# Reshaping a minibinder for a DUF3102 protein

The target is a DUF3102 family protein from Hyphomicrobiales.

Target sequence: MTQLASNALSVSAESVRELVEASDLLASQSIEKALEAGHLLIAAKAECRHGEWLPFLKRAGVGERKAQRLMKLSASGLKPSAVSGFGGIRGALEFLTRRAKAARHFDEALASVLSGGYGTAELEAALLLEDEMIEMFPEEKRGPLRRHRPEHDVTSILKRIAQIKTDEPEAA

Starting binder: MKEELEEEFLEFFSNFLSLLLKMLLEAAKERRENREESREKFEEKYQELKEDFLEFMEKVFLFLFRPQ

Computed backbone of the complex, before any changes:
């Protein structure tokens, strides 16, 4: 009985290992196929004339939203390993959306500064992503991270920048 | 690993914010002096800092989203 139970557990462990490995391989292949499909969709859209895209998608059996998401993923240049690291296609797309939002706020802040502003509101909006990153840490770490984060420095420095503008209304 | 990321997060953001705000203060001072060269230099450094932030953001998301 003990020897038979030990043998049964060893066989079960081998079977579990094989199934987990197969599951991991299938997940990796799924990501690779999604990226390949996205590249083909990008190429096909570039060759479509007016009115040919939606019929193409219908023939491919791919909805517009799914096609857009696959093309966005493939256009990002993310490698399959990075997509897997984000927890799959959905996580990778969420990251790409957040990255684009941050980049837009940085670009808007720059444009404001170049046009004579200080870009403080836009810069503050871009830095709100710091809070989103802190929220991804375990709950017990969030308090210490917030106490050491530059939020206090950001507010103080933005007030300093605003004070400079007020104290120096015009050179002439 | 997560503890190392936590320390890296604090170090990166402290350095990033210090550089960015120093640049903004210098830009405010230099614009009062109306210097064209300072504007181009500011824009170049600003793009570098933006890229560093986005790259670090990717690193954080990859480590925190990674399957166990």
């Amino acid at each position: 009985m003990t020897q038979l139970a030990s043998n049964a557990l060893s066989v079960s462990a081998e079977s579990v290992r094989e199934l987990v490995e197969a599951s991991d391989l299938l997940a990796s292949q799924s990501i690779e196929k999604a990226l390949e499909a996205g590249h083909l969709l990008i190429a096909a859209k570039a060759e479509c004339r007016h009115g040919e895209w939606l019929p193409f998608l219908k023939r491919a059996g791919v909805g517009e939203r799914k096609a857009q998401r696959l093309m966005k993923l493939s256009a990002s240049g993310l490698k399959p390993s990075a997509v897997s690291g984000f927890g799959g296609i959905r996580g990778a797309l969420e990251f790409l959306t957040r990255r684009a939002k941050a980049a837009r706020h940085f670009d808007e802040a720059l444009a404001s500064v170049l046009s004579g502003g200080y870009g403080t509101a836009e810069l503050e909006a871009a830095l709100l992503l710091e809070d989103e990153m802190i929220e991804m840490f375990p709950e017990e770490k969030r308090g210490p991270l917030r106490r050491h984060r530059p939020e206090h420095d950001v507010t103080s420095i933005l007030k300093r920048i605003a004070q400079i503008k007020t104290d120096e209304p015009e050179a002439a | 690993m997560k503890e190392e990321l936590e320390e890296e997060f604090l170090e990166f953001f402290s350095n990033f914010l210090s550089l960015l705000l120093k640049m903004l203060l210098e830009a405010a001072k230099e614009r009062r002096e109306n210097r064209e060269e300072s504007r181009e230099k500011f824009e170049e450094k600003y793009q570098e800092l933006k890229e560093d932030f986005l790259e670090f953001m990717e690193k954080v998301f990859l480590f925190l989203f990674r399957p166990q």

Every structure and binding outcome here is a computed prediction, not a measurement.

## 1. L54M and E58R

In the binder's second helix, Leu54 rests against target Arg99, and Glu58 against target Phe86 and Phe95. The variant is predicted to engage the target less strongly than the starting design, which remains the parent sequence. No reliable binding arrangement emerges, so contacts cannot explain the loss.

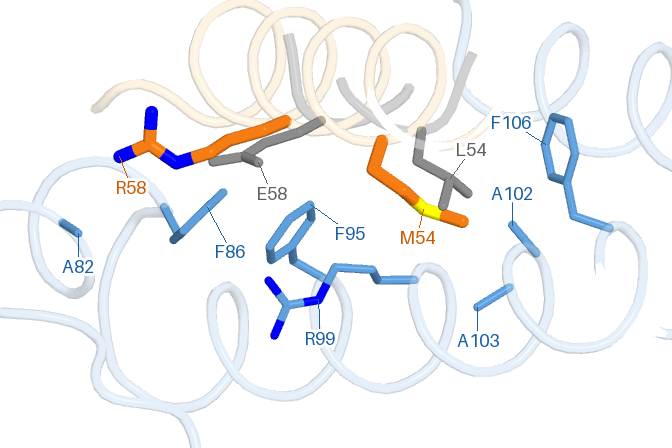
L54M and E58R near target Phe86, Phe95 and Arg99, with old side chains gray, new ones orange and target residues blue. Dashes in these pictures mark polar contacts in a single prediction; the description keeps to bonds found in a majority of the models.

## 2. L5Y, F16M and E58D

On the binder's first helix, Leu5 touches target Phe137 and Phe16 touches target Phe106, while Glu58 meets target Phe86 and Phe95. This variant is expected to lose affinity. Asp58 forms a salt bridge with target Arg99, but Tyr5 and Met16 find no stable partners. The lost hydrophobic packing may outweigh the new charge pair.

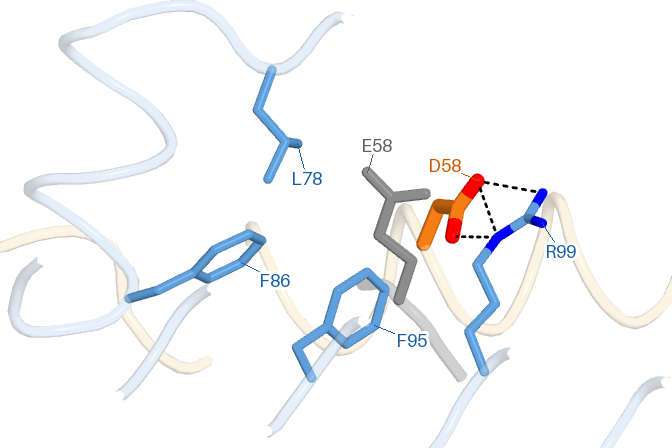
E58D beside target Phe86, Phe95 and Arg99.

## 3. L10V and L17M

In the first helix, Leu10 contacts target Leu145 and His148, and Leu17 contacts target Val154. In a word, the prediction is better. Val10 keeps only His148, while Met17 reaches target Ala126 and His152. Flexible methionine may fit this surface more easily, though either mutation could be responsible. Both join the parent sequence.

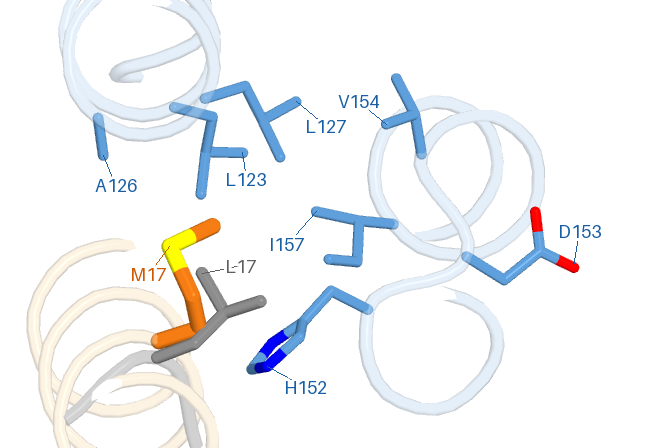
L17M among target Ala126, His152 and Val154.

## 4. R32L, F42R and R66E

Binder Arg32 hydrogen-bonds to the backbone of target Asp167, Phe42 covers target Leu110 and Val113, and loop residue Arg66 grazes target Gly85. Modeling suggests much looser binding than the parent's. There is no dependable complex to inspect, but placing a charge on the greasy patch under Phe42 is plausibly costly.

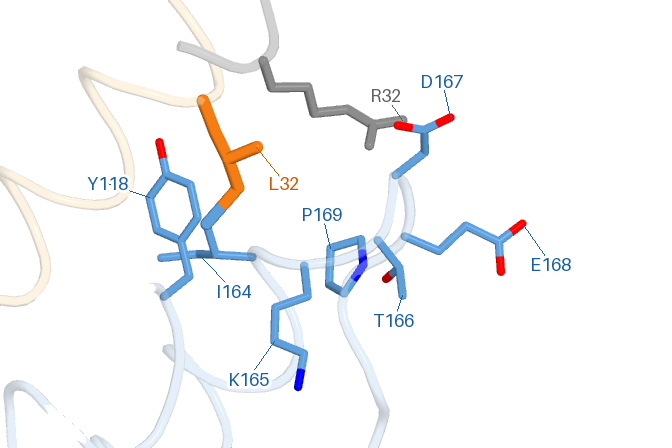
R32L near target Asp167, Glu168 and Pro169.

## 5. F9G, F42Y and F56N

Binder Phe9 nestles among target residues including Met133, Ile134 and Phe137. Phe56 also touches Met133, and Phe42 lies on target Leu110 and Val113. With these mutations, predicted binding suffers. The binder shifts, Gly9 and Asn56 hold no lasting contacts, and Tyr42 only brushes target Leu114. Stripping two rings from around Met133 probably contributes.

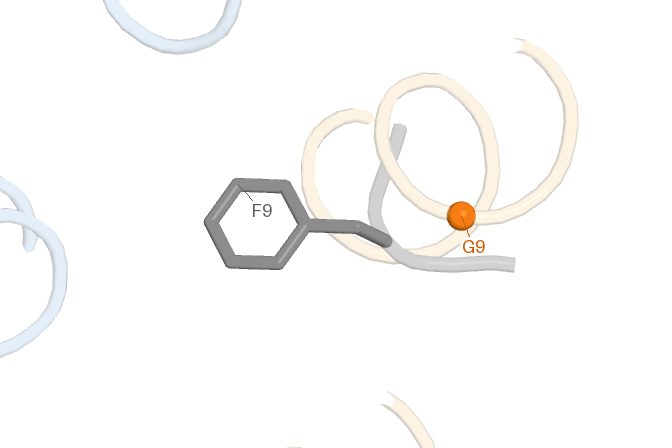
F9G with the old binder laid onto the new pose, and no target residue close enough to draw.

## 6. E58L and F65I

Binder Glu58 lies against target Phe86 and Phe95, while Phe65, in the terminal loop, skims target Gly85, Phe86 and Met136. The variant is predicted to engage far less strongly than the parent. Leucine might seem a natural partner for aromatic rings, but no convincing complex forms and the cause stays unclear.

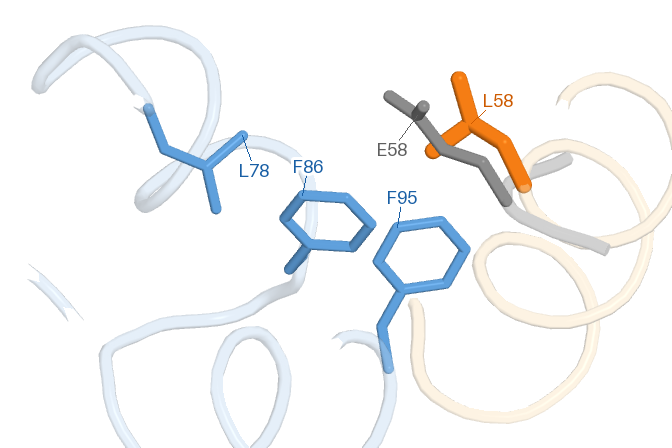
E58L near target Leu78, Phe86 and Phe95.

## 7. M57F

Met57, in the second helix, fits against target Arg98, Arg99 and Met133. The M57F variant is expected to lose affinity. The ring keeps those partners and adds target Phe95 and Met136, yet distant binder Arg31 loses its hydrogen bond to the backbone of target Val113. A rigid ring may gain local contacts at the expense of the overall fit.

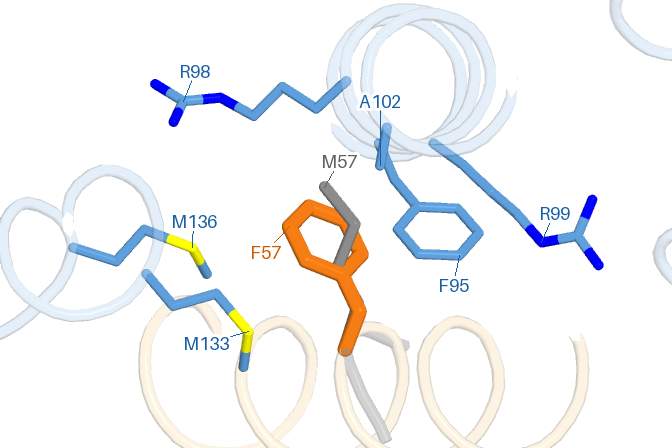
M57F among target Phe95, Arg98, Arg99, Met133 and Met136.

## 8. F9L and Y46R

Binder Phe9 occupies the patch around target Ile134 and Phe137. Tyr46 touches target Phe106, Leu110 and Glu122, and hydrogen-bonds to the Phe106 backbone. In short, the prediction is far worse. No trustworthy arrangement appears, perhaps because one hydrophobic contact shrinks while another acquires a charge.

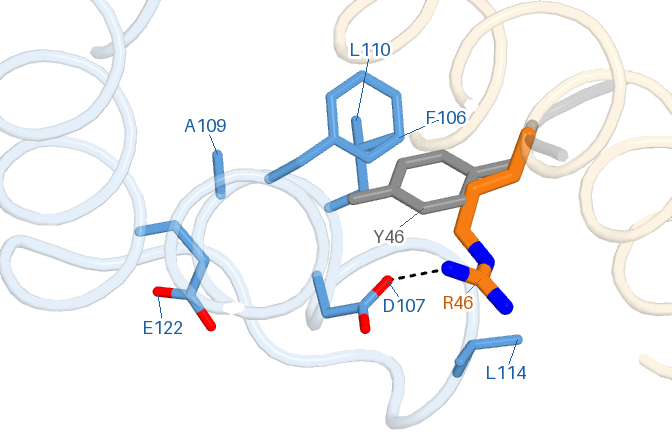
Y46R near target Phe106, Leu110 and Glu122.

## 9. M57R

Binder Met57 offers an uncharged chain to target Arg98, Arg99 and Met133. Modeling suggests that M57R greatly loosens binding, leaving no well-defined complex. The likely reason is that a positive charge is unwelcome beside two arginines and a nonpolar methionine.

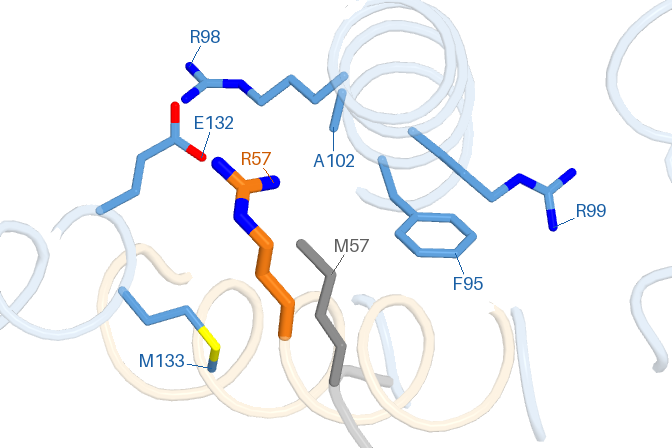
M57R beside target Arg98, Arg99 and Met133.

## 10. R32I, F61M and L64Y

Binder Arg32 meets target Asp167 through Pro169. Late in the second helix, Phe61 contacts target Phe86, Phe95, Arg98 and Met136, and Leu64 contacts target Met136 and Phe137. With this trio, predicted binding improves.

The binder repositions. Ile32 touches target Val113 and makes a backbone hydrogen bond to target Tyr118, Met61 keeps the old ring's partners, and Tyr64 spans target Phe137 and Pro138. The helices may sit more comfortably this way, but no single mutation can take the credit. All three enter the parent sequence.

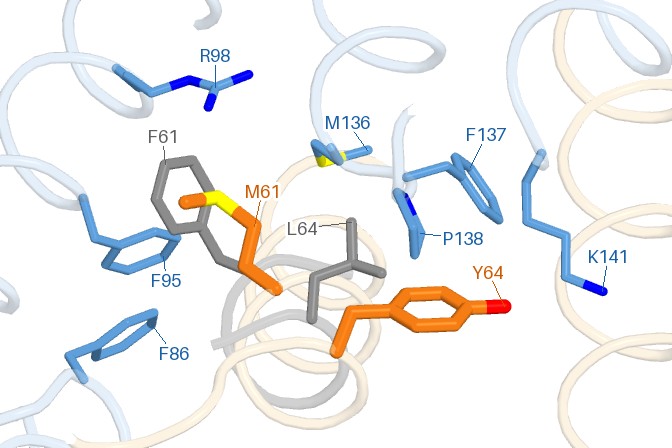
F61M and L64Y near target Phe86, Phe95, Met136, Phe137 and Pro138.

## 11. E33K, Y46I and K50Y

Binder Glu33 hydrogen-bonds to target Tyr118, Tyr46 lies on target Phe106 and Leu110, and Lys50 forms a salt bridge with target Asp107. The variant is predicted to engage far less strongly than the new parent. Its placement is unresolved, but tyrosine cannot replace lysine's charge, which may be part of the cost.

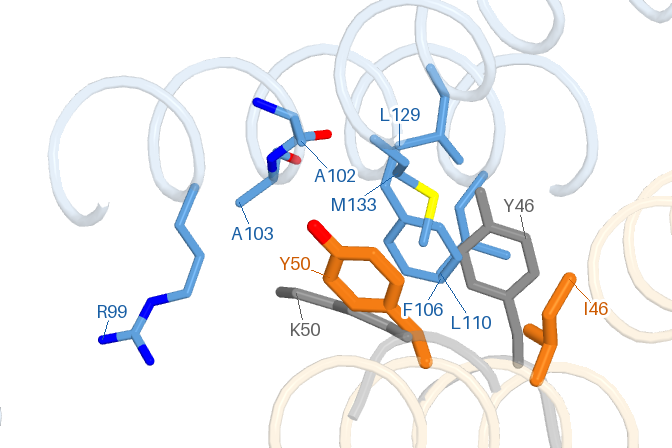
K50Y and Y46I near target Ala103, Phe106 and Leu110.

## 12. L25Q, A28G and M57F

Binder Leu25 touches target Arg160, Ala28 touches target Tyr118, and Met57 sits against target Arg98, Arg99, Ala102 and Met136. Affinity is expected to fall. Gln25 moves to target Ile164, Gly28 hardly reaches Tyr118, and Phe57 again picks up target Phe95. The ring may carry the same penalty it does alone, and glycine may destabilize the first helix.

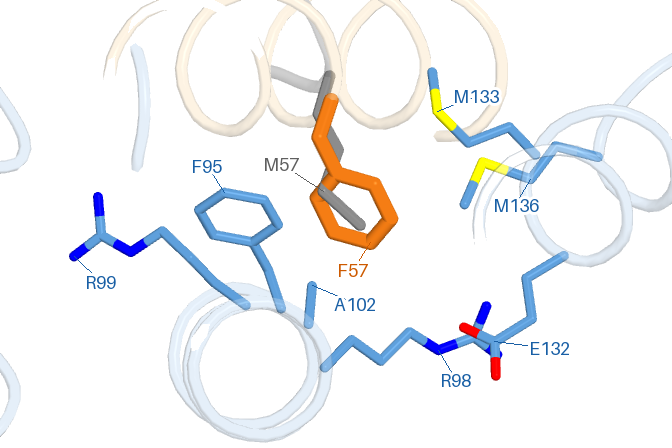
M57F among target Phe95, Arg98, Arg99 and Met136.

## 13. L25A and M57W

Binder Leu25 leans on target Arg160, and Met57 fills the space by target Arg98 and Ala102. The computed verdict is far worse. No credible complex results. Tryptophan may be too bulky, in keeping with M57F, although trimming Leu25 could also matter.

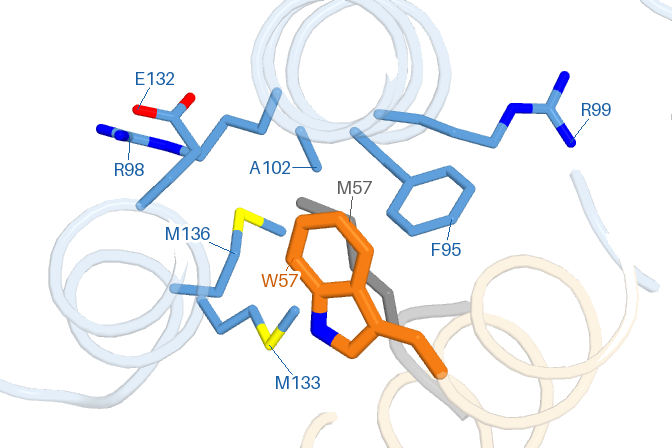
M57W near target Arg98, Arg99, Ala102 and Met136.

## 14. F42S

Early in the second helix, Phe42 covers target Leu110 and Val113. The modeled complex suggests that F42S loosens binding sharply. Ser42 has no consistent partner, and binder Ile32 and Glu33 lose target Val113 and Leu114, respectively. Small, polar serine probably removes a hydrophobic anchor that steadies this end of the binder.

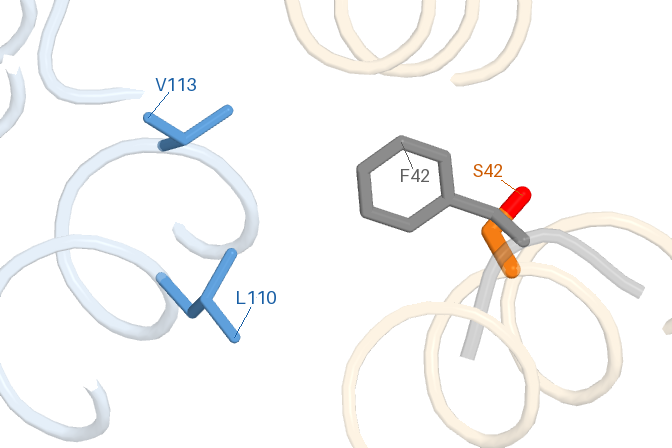
F42S beside target Leu110 and Val113.

## 15. F53L and E58W

Binder Phe53 bridges target Ala102, Phe106, Leu129 and Met133, while Glu58 touches target Phe95. With this pair, predicted binding suffers badly. The binder finds no clear position. Leucine may underfill the central hydrophobic site, tryptophan may crowd its neighbors, or both.

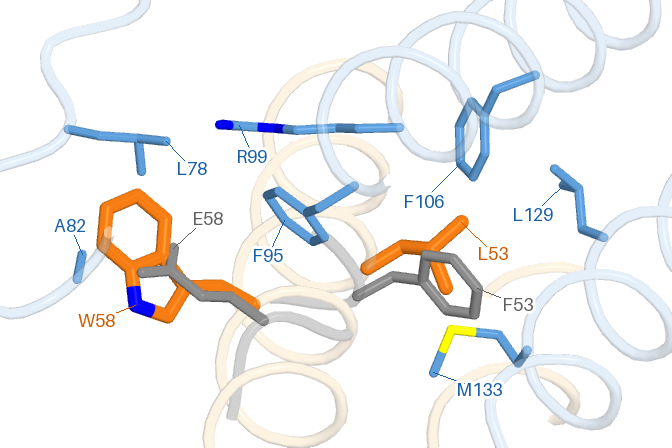
F53L and E58W near target Phe95, Phe106, Leu129 and Met133.

## 16. L49I, E58I and Y64F

Binder Leu49 grazes target Phe106, Glu58 meets target Phe95, and Tyr64 rests on target Phe137 and Pro138. The variant is predicted to engage much more weakly than the parent. No reliable contacts are available to explain why, though two beta-branched isoleucines could strain the second helix.

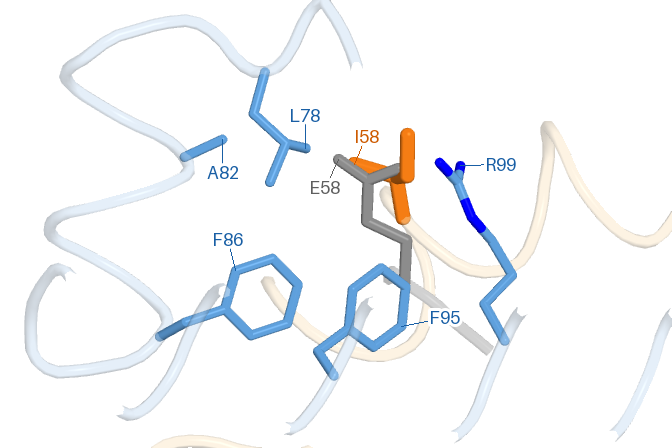
E58I near target Leu78, Phe86 and Phe95.

## 17. Y46M

Binder Tyr46 lies across target Phe106 and Leu110 and hydrogen-bonds to the Phe106 backbone. The Y46M variant is expected to gain affinity. Met46 keeps both partners without the hydrogen bond. Some other contacts drop away, but binder Leu20, Leu24 and Phe42 gain target Leu129, Val113 and Leu114, respectively. A flexible, nonpolar chain probably lets the surrounding helices settle better, and the mutation is kept.

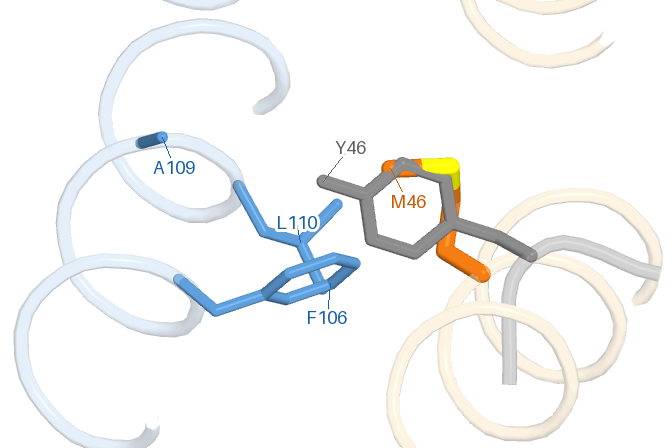
Y46M beside target Phe106, Ala109 and Leu110.

## What this target wants

The best design carries L10V, L17M, R32I, Y46M, F61M and L64Y. It has a confidently modeled interface and is predicted to bind far better than the start.

Final binder: MKEELEEEFVEFFSNFMSLLLKMLLEAAKERIENREESREKFEEKMQELKEDFLEFMEKVMLFYFRPQ

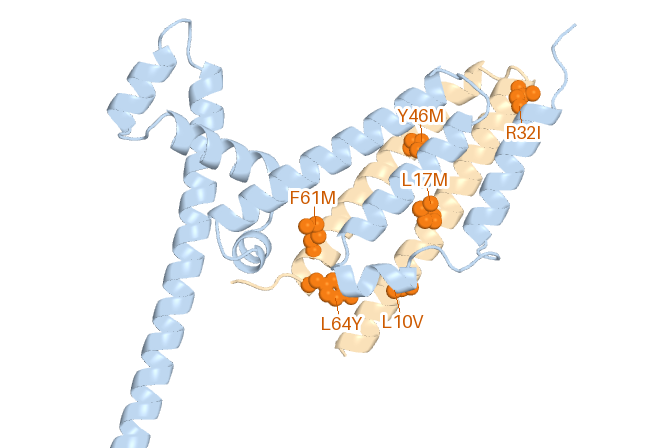
The final complex, with the target pale blue, the binder pale orange and side chains that differ from the start as orange spheres.

The predictions favor a long hydrophobic face, with the clearest evidence on the binder's second helix. Position 42 suits phenylalanine over target Leu110 and Val113. Position 46 prefers methionine to tyrosine against target Phe106, even at the price of a hydrogen bond. Position 57 prefers slender, uncharged methionine beside target Arg98 and Arg99.

Other preferences are less certain because they come from combined mutations. The favored binder keeps Phe9, Phe53 and Phe56 around target Met133 and Phe137, and Lys50 paired with target Asp107. It also accommodates Met61 against target Phe86 and Phe95, and Tyr64 against target Pro138.

The predictions argue against a small polar residue at binder position 42, and against a ring or positive charge at 57. Every variant replacing Glu58 also fares worse, although none changes it alone. Throughout, a side chain is best judged by how the whole interface responds, since extra local contacts can accompany weaker predicted binding.